The target was an antibiotic biosynthesis monooxygenase from an unclassified Shewanella.

Target sequence: MNKVTLTGYILVPEAELKAVIEALKVHSQLTKQEPGCLSFSVTQDASNPFKFYVSETFKNQQAFDHHQQRTSHSNWALVSKNVSRHYQFNSLIKD

Starting nanobody (VHH), numbered sequentially along the chain rather than by an antibody scheme: QVQLQESGGGLVQAGGSLRLSCVASGRGANTDTMVWFRQAPGKERKFVAAIAGSSTYYAESVKGRFTISRDNAKNTVHLQMNSLKPEDTAVYYCHSMDWQTLDEYWGKGTQVTVSS

Folding the sequences together gives this model.
């Protein structure tokens, strides 16, 4: 079992906030339904409306790679192209 | 709390059209963000179309043939399916998620069968 966990946050340009939020809702629903997605959450920061915390867990690297491939060809990729991403990747077998 | 009910499925010949509806009801129900998925026999559930706010999204395989729309007065989302192909045969599900609680809601599905 080599679960893959992605945690961190994104920063959304102010002019693009509404469009990103709408696309993020759809992206979240699609991600939660992917085979091998064990959990997915996005939470807007209480003080900074342009910052969103992200936490994702996939059952293995293959499931995560499939997620990345789907995401890179989706409307989310287009709408979120100016979002900055600040992620850490962790594996349960890592050490 | 939230209940989703699909309707409008049936048997249709290739090239035909169907219009699916998903009615949201119950406490907290709304149609701001709704996603249609479909599942063919023996296959994994796949994204079809979504509406979020004023934006619409389509899987590549249905672009130009399917149109998603919302009727806020009736808490209903529609999927107009034109130029249907045998490959569109599946059970179609509507899906919503409460963004604050992350609770998910599914309809029971409606069968679409496209004969050649």
């Amino acid at each position: 079992m080599n679960k893959v966990t992605l945690t961190g946050y994104i920063l959304v340009p102010e002019a693009e906030l509404k469009a990103v939020i709408e696309a993020l809702k759809v992206h979240s629903q699609l991600t939660k339904q992917e085979p091998g997605c064990l959990s997915f959450s996005v939470t807007q920061d209480a003080s900074n409306p342009f910052k969103f915390y992200v936490s994702e867990t996939f059952k293995n690297q293959q499931a995560f790679d499939h997620h990345q491939q789907r995401t890179s060809h989706s409307n989310w990729a287009l709408v979120s192209k100016n979002v900055s991403r600040h992620y850490q990747f962790n594996s349960l077998i890592k050490d | 709390q939230v209940q989703l009910q699909e309707s409008g499925g049936g048997l249709v010949q290739a090239g035909g059209s169907l219009r699916l509806s998903c009615v949201a009801s119950g406490r907290g129900a709304n149609t701001d963000t709704m996603v249609w998925f479909r599942q063919a026999p023996g296959k994994e559930r796949k994204f079809v179309a979504a509406i979020a706010g004023s934006s619409t999204y389509y899987a590549e395989s249905v672009k130009g043939r399917f149109t998603i729309s919302r009727d806020n007065a009736k808490n209903t989302v529609h999927l107009q399916m034109n130029s249907l192909k045998p490959e569109d045969t599946a059970v179609y599900y509507c899906h919503s998620m409460d963004w604050q609680t992350l609770d998910e809601y599914w309809g029971k599905g409606t069968q679409v069968t496209v004969s050649s």

All structures and binding outcomes described here were computed, and none was measured in a laboratory.

## Step 1: Y57L

The binder's Y57, in CDR2, lay against A23, V26 and N75 of the target and hydrogen-bonded to the backbone of A23. Compared with the starting design, which served as the first baseline, Y57L produced far looser predicted binding.

The variant could not be placed on the target with confidence, so there were no new contacts to inspect. Leucine is hydrophobic, but it is shorter than tyrosine and has no flat ring, so it probably could not cover the same surface. The swap was dropped.

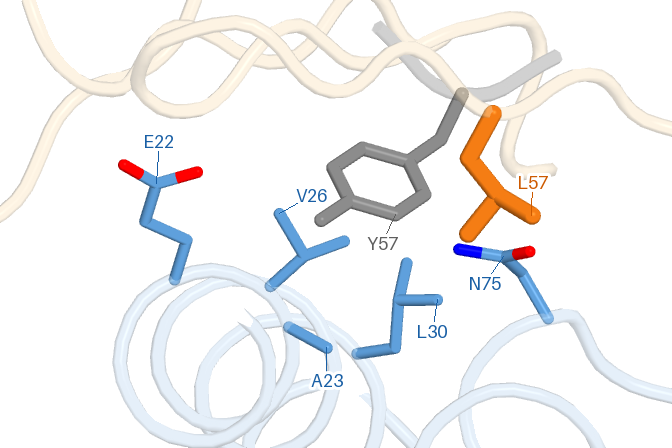
Y57L near the target's A23, V26 and N75, with the old side chain in gray, the new one in orange and target residues in blue. The close-ups each come from a single predicted structure, whose polar contacts are dashed; the description keeps to bonds found in a majority of the models.

## Step 2: S54P

S54, also in the binder's CDR2, only grazed the target's E22. According to the prediction, the S54P variant bound far worse than the baseline.

Again no reliable pose emerged. Proline restricts the backbone and has neither an amide hydrogen nor a hydroxyl to offer a nearby glutamate. A residue with little direct contact can still matter to the shape of its loop, which may have been the case here. S54 stayed.

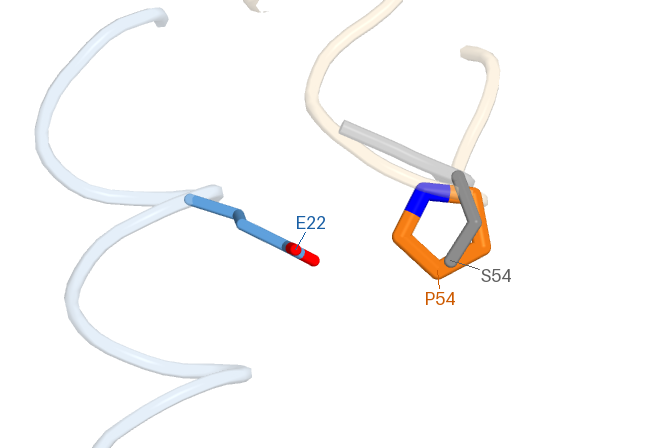
S54P beside the target's E22.

## Step 3: L102Q

The binder's L102, in CDR3, made only glancing contact with K32 and S41 of the target. With L102Q in place, the baseline was predicted to be outperformed as a binder.

Q102 formed a hydrogen bond to K32. The amide oxygen of glutamine can accept a hydrogen bond from lysine, which a leucine side chain cannot do, so the swap probably gave an underused position a polar partner. L102Q was carried forward into the new baseline.

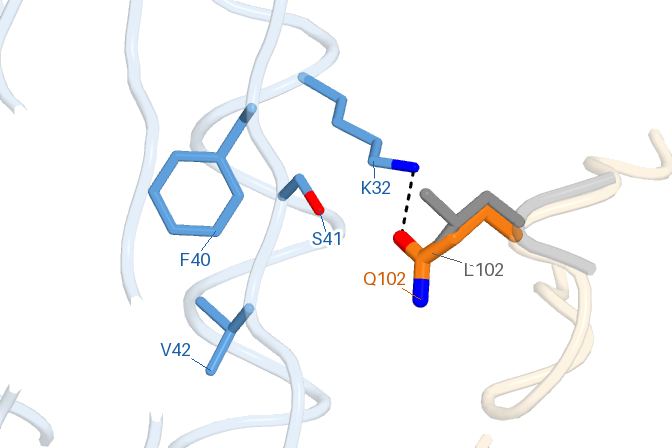
L102Q with the target's K32, F40, S41 and V42.

## Step 4: A52H

A52, in the binder's CDR2, rested its methyl group against the target's E22. Once A52H was made, the modelled interaction was severely undermined.

The prediction gave no trustworthy arrangement of the complex. An alanine already in contact with the target may have little space around it, and an imidazole ring was probably too large to fit between the loop and the helix bearing E22. The baseline kept its alanine.

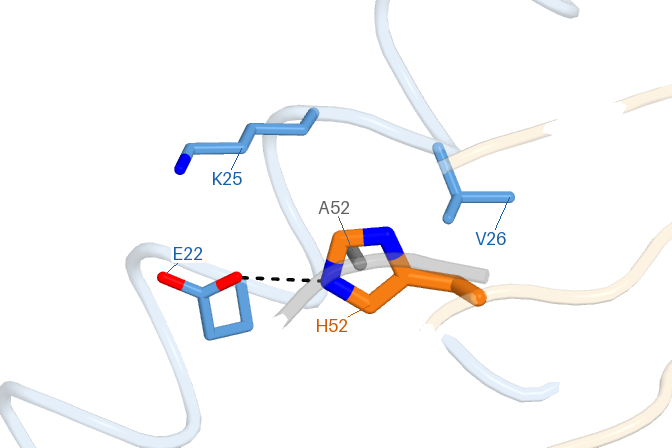
A52H facing the target's E22, K25 and V26.

## Step 5: S96W

The binder's S96, in CDR3, brushed the target's Q29. Set against the baseline, S96W produced roughly equivalent predicted binding.

Despite its size, W96 also did no more than brush Q29, which suggested that this side chain pointed largely away from the interface. Elsewhere, the binder's T33 and E104 gained contact with the target's K25 and K32, respectively, while the hydrogen bonds from S55 to E22 and from Q102 to K32 disappeared. These shifts may have offset one another, and the swap was not kept.

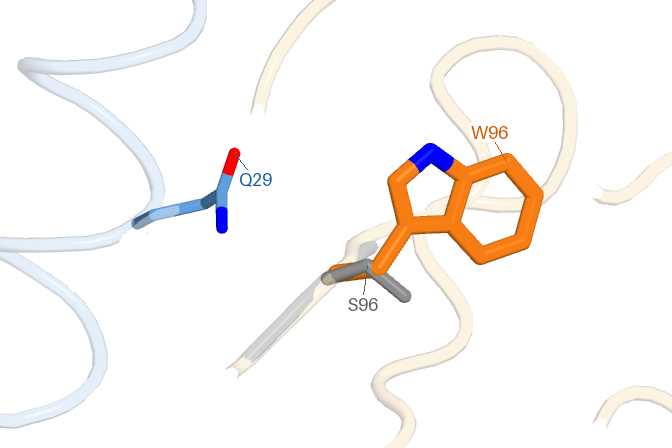
S96W next to the target's Q29.

## Step 6: D32Y

D32, in the binder's CDR1, formed a salt bridge with the target's K25. The prediction had the D32Y variant binding far more weakly than the baseline.

No dependable pose was found. Tyrosine removed the negative charge that paired with the lysine and put a bulky ring in its place, and either change could have done the damage. D32 was retained.

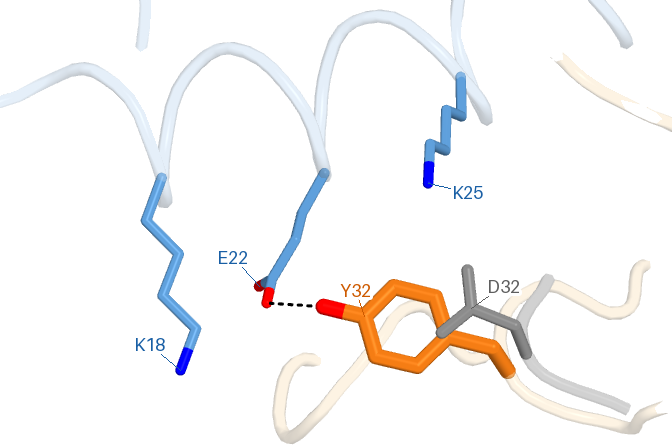
D32Y with the target's K18, E22 and K25.

## Step 7: Y57L with Q102 present

Y57L was tried again, now on the baseline containing Q102. The binder's Y57 still touched the target's A23, V26 and N75 and hydrogen-bonded to the A23 backbone. Had the swap gone ahead, the baseline would have been much the better binder, according to the prediction.

This time there was a pose to read. L57 reached N75 but had lost A23 and V26, along with the hydrogen bond, and a new contact between the binder's T33 and the target's K25 did not compensate. This supported the inference that leucine covered too little of the patch. The swap was dropped again.

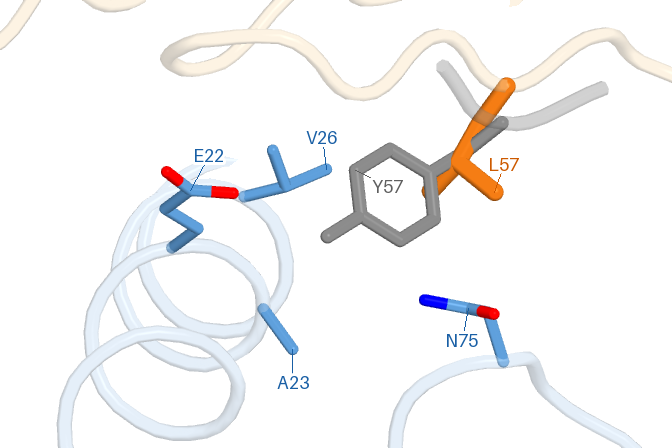
Y57L on the Q102 baseline, with the target's A23, V26 and N75.

## Step 8: D32R

This swap returned to the binder's D32, the CDR1 partner in the salt bridge with the target's K25. Once D32R was made, the predicted interaction was greatly weakened.

The complex had no convincing pose. Arginine placed a positive charge where it would be expected to repel K25. Both tyrosine and arginine were larger than aspartate and lacked its negative charge, so the simplest reading was that the position needed a compact acidic residue. D32 stayed.

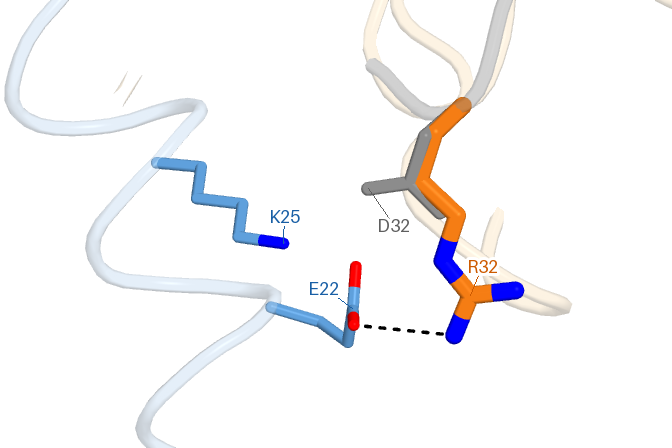
D32R near the target's E22 and K25.

## Step 9: E104D

In this baseline the binder's E104, in CDR3, hydrogen-bonded to the target's Q33. Relative to that design, E104D produced much looser computed binding.

D104 formed a salt bridge with the target's K32, but the bond to Q33 was gone, as was the one between the binder's Q102 and K32. Aspartate keeps the charge of glutamate with one methylene less. It may have fallen short of Q33 and competed with Q102 for the lysine, so a new salt bridge was no guarantee of a better interface. E104 was kept.

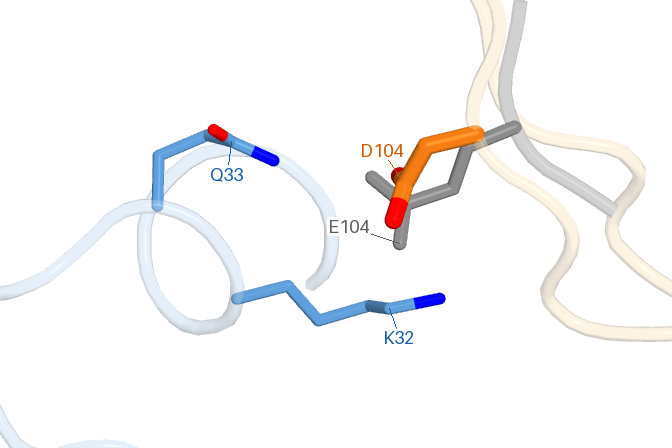
E104D with the target's K32 and Q33.

## Step 10: Y57R

The binder's Y57 still lay across the target's A23, V26 and N75, with its hydrogen bond to the A23 backbone. According to the prediction, the Y57R variant bound far worse than the baseline.

Its position on the target was too uncertain to interpret. Arginine has length and can donate hydrogen bonds, but a flexible, charged side chain was probably a poor substitute for an aromatic ring against alanine and valine. The swap was discarded.

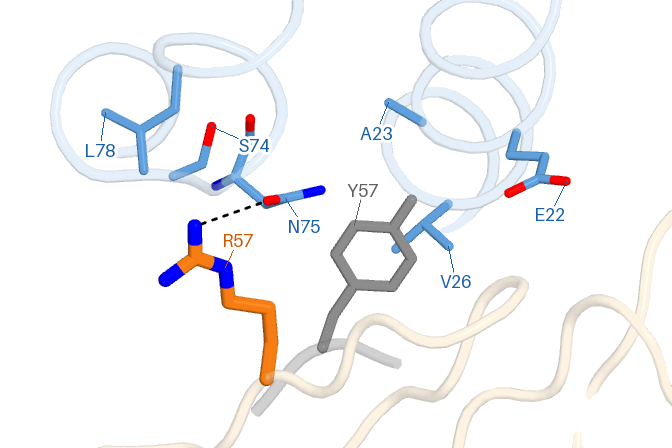
Y57R among target residues including A23, V26 and N75.

## Step 11: Y57F

Y57F removed only the hydroxyl from the binder's tyrosine, the residue that touched the target's A23, V26 and N75 and bonded to the A23 backbone. With this swap, the variant was predicted to outperform the baseline.

F57 gave up the hydrogen bond but kept contact with A23, V26 and N75. Nearby, the backbones of the binder's S54 and S55 gained hydrogen bonds to the target's E22, and S55 settled against that residue. Taken with the leucine and arginine results, this suggested that the ring was what mattered, and that losing the hydroxyl let CDR2 sit more favorably. Y57F joined L102Q in the baseline.

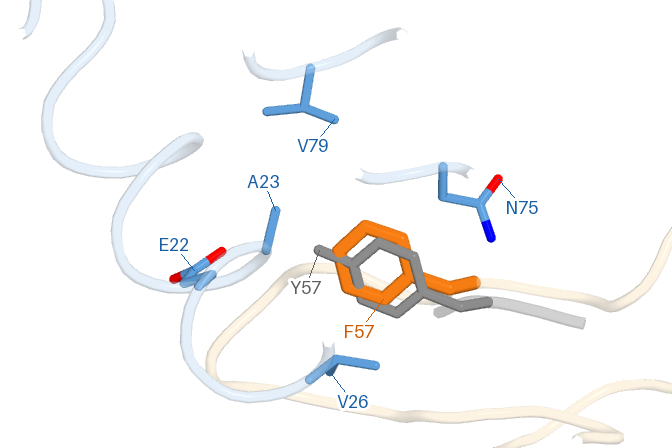
Y57F with the target's E22, A23, V26, N75 and V79.

## Step 12: A52S

A52S added a hydroxyl to the binder's A52, which sat against the target's E22. Once it was made, the predicted interaction was strengthened.

S52 stayed against E22 and also hydrogen-bonded to its backbone. The binder's T33 gained contact with the target's K25, while H95 lost a hydrogen bond to the target's Q29. Serine was probably small enough for a space that had not accommodated histidine, and it brought a useful donor with it. A52S was carried forward.

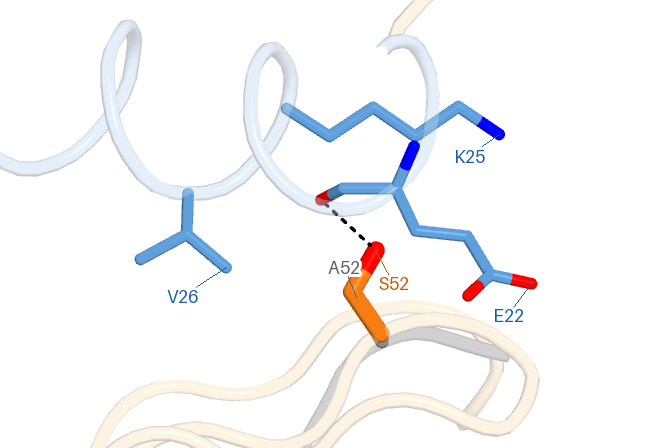
A52S facing the target's E22, K25 and V26.

## Step 13: S52T

The binder's new S52 touched the target's E22 and hydrogen-bonded to its backbone. S52T, when compared with this baseline, produced far looser predicted binding.

T52 contacted E22 and V26 of the target but did not make the backbone bond. The binder's S54 lost its hydrogen bond to the target's K18, and the backbones of S54 and S55 lost theirs to E22, although H95 regained its bond to Q29. Threonine's extra methyl group probably nudged the loop out of position, consistent with a very tight space. S52 stayed.

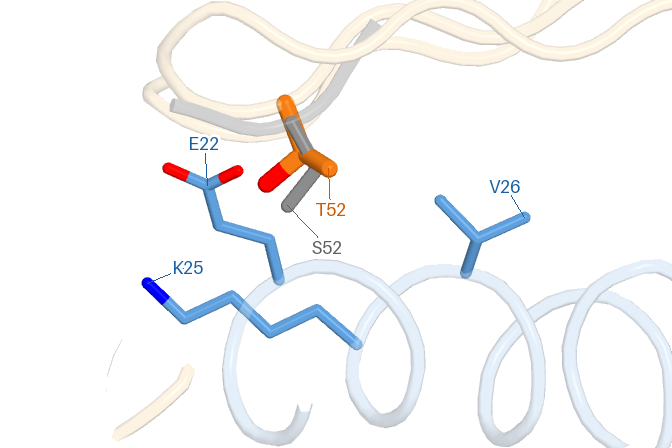
S52T with the target's E22, K25 and V26.

## Step 14: S54K

By this point the binder's S54 hydrogen-bonded to the target's K18 and E22, and its backbone also bonded to E22. The S54K variant was predicted to bind worse than the baseline.

Although lysine might have paired with E22, K54 made no consistent contact with the target. The binder's S52 traded its bond to the E22 backbone for one to the side chain, the S55 backbone lost its bond to E22, and T33 left K25. The binder's D32 also came close to the like-charged E22, and a new bond from the Y58 backbone to the target's N75 did not make up the difference. As with proline, replacing serine seemed to unsettle the loop, and repulsion from K18 may have contributed. The swap was not kept.

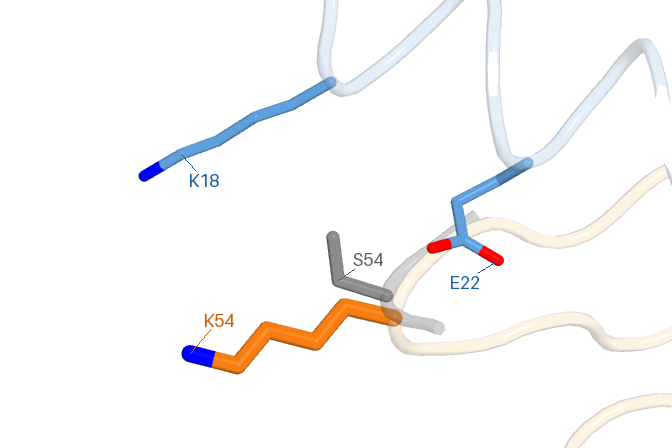
S54K near the target's K18 and E22.

## Step 15: V35W

The binder's V35, in CDR1, sat against the target's Q29. Had V35W been adopted, the prediction would have left the baseline as by far the better binder.

The variant had no credible pose. Unlike position 96, where tryptophan was tolerated, position 35 already pressed on the target, and the large indole probably kept the two surfaces apart. V35 was retained.

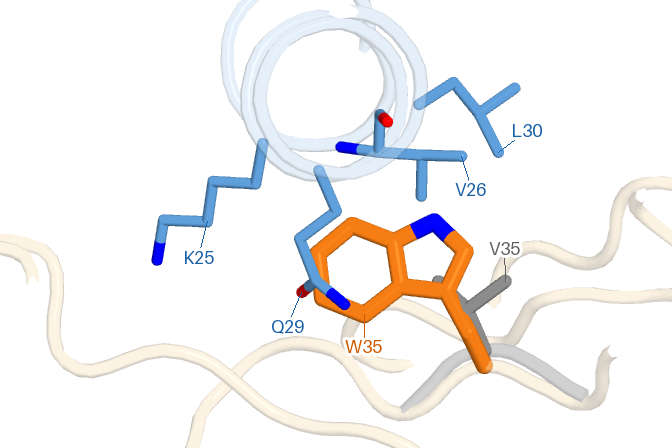
V35W laid onto the earlier design's pose, with the target's K25, V26, Q29 and L30.

## Step 16: S52H

S52H replaced the binder serine that touched the target's E22 and bonded to its backbone. Once it was made, the modelled interaction was badly undermined.

As in step 4, histidine here left the complex without a reliable pose. Alanine and serine had fitted while threonine and histidine had fared poorly, which pointed to size as the main limit. The baseline was unchanged.

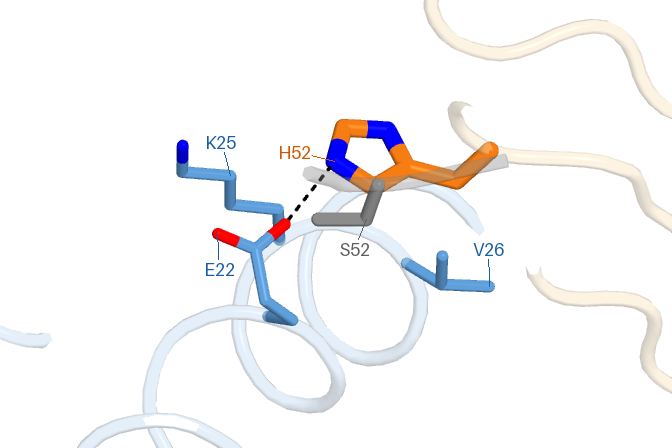
S52H facing the target's E22, K25 and V26.

## What the target wanted

The best design came from step 12 and carried A52S/Y57F/L102Q. It was predicted to bind far better than the starting nanobody, with a confidently modelled interface.

Final sequence: QVQLQESGGGLVQAGGSLRLSCVASGRGANTDTMVWFRQAPGKERKFVAAISGSSTFYAESVKGRFTISRDNAKNTVHLQMNSLKPEDTAVYYCHSMDWQTQDEYWGKGTQVTVSS

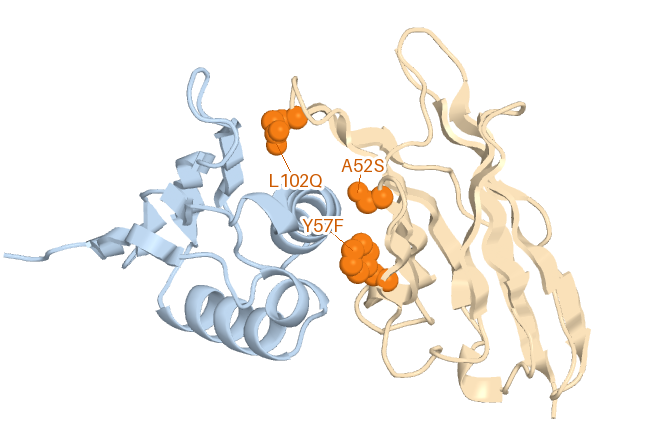
The whole final complex, with the target in pale blue, the binder in pale orange and the side chains that differ from the start as orange spheres.

The predictions favored a binder fitted closely along the target's helical surface from K18 to Q33. In CDR2, that meant an aromatic ring at position 57, preferably phenylalanine, over the target's A23, V26 and N75. It also meant small polar residues around the target's E22, with serine preferred at 52 and 54 and the untested S55 adding hydrogen bonds. The best design paired the binder's acidic D32 with the target's K25, compact V35 with Q29, the amide of Q102 with K32, and the full length of E104 with Q33.

Other binder residues supported the interface but were never swapped, so their preferences remained unknown. W99 lay against the target's L24, K25, S28 and V42, H95 and M97 met Q29, and the framework aromatics F37, F47 and W106 covered L30 and Q33 between them.

The predictions argued against anything larger than serine at 52, proline or lysine at 54, leucine or arginine at 57, tryptophan at 35, loss of the acid at 32 and a shorter acid at 104. Extra bulk at 96 brought no benefit. Overall, they favored modest changes that refined the fit or added a hydrogen bond without crowding the loops.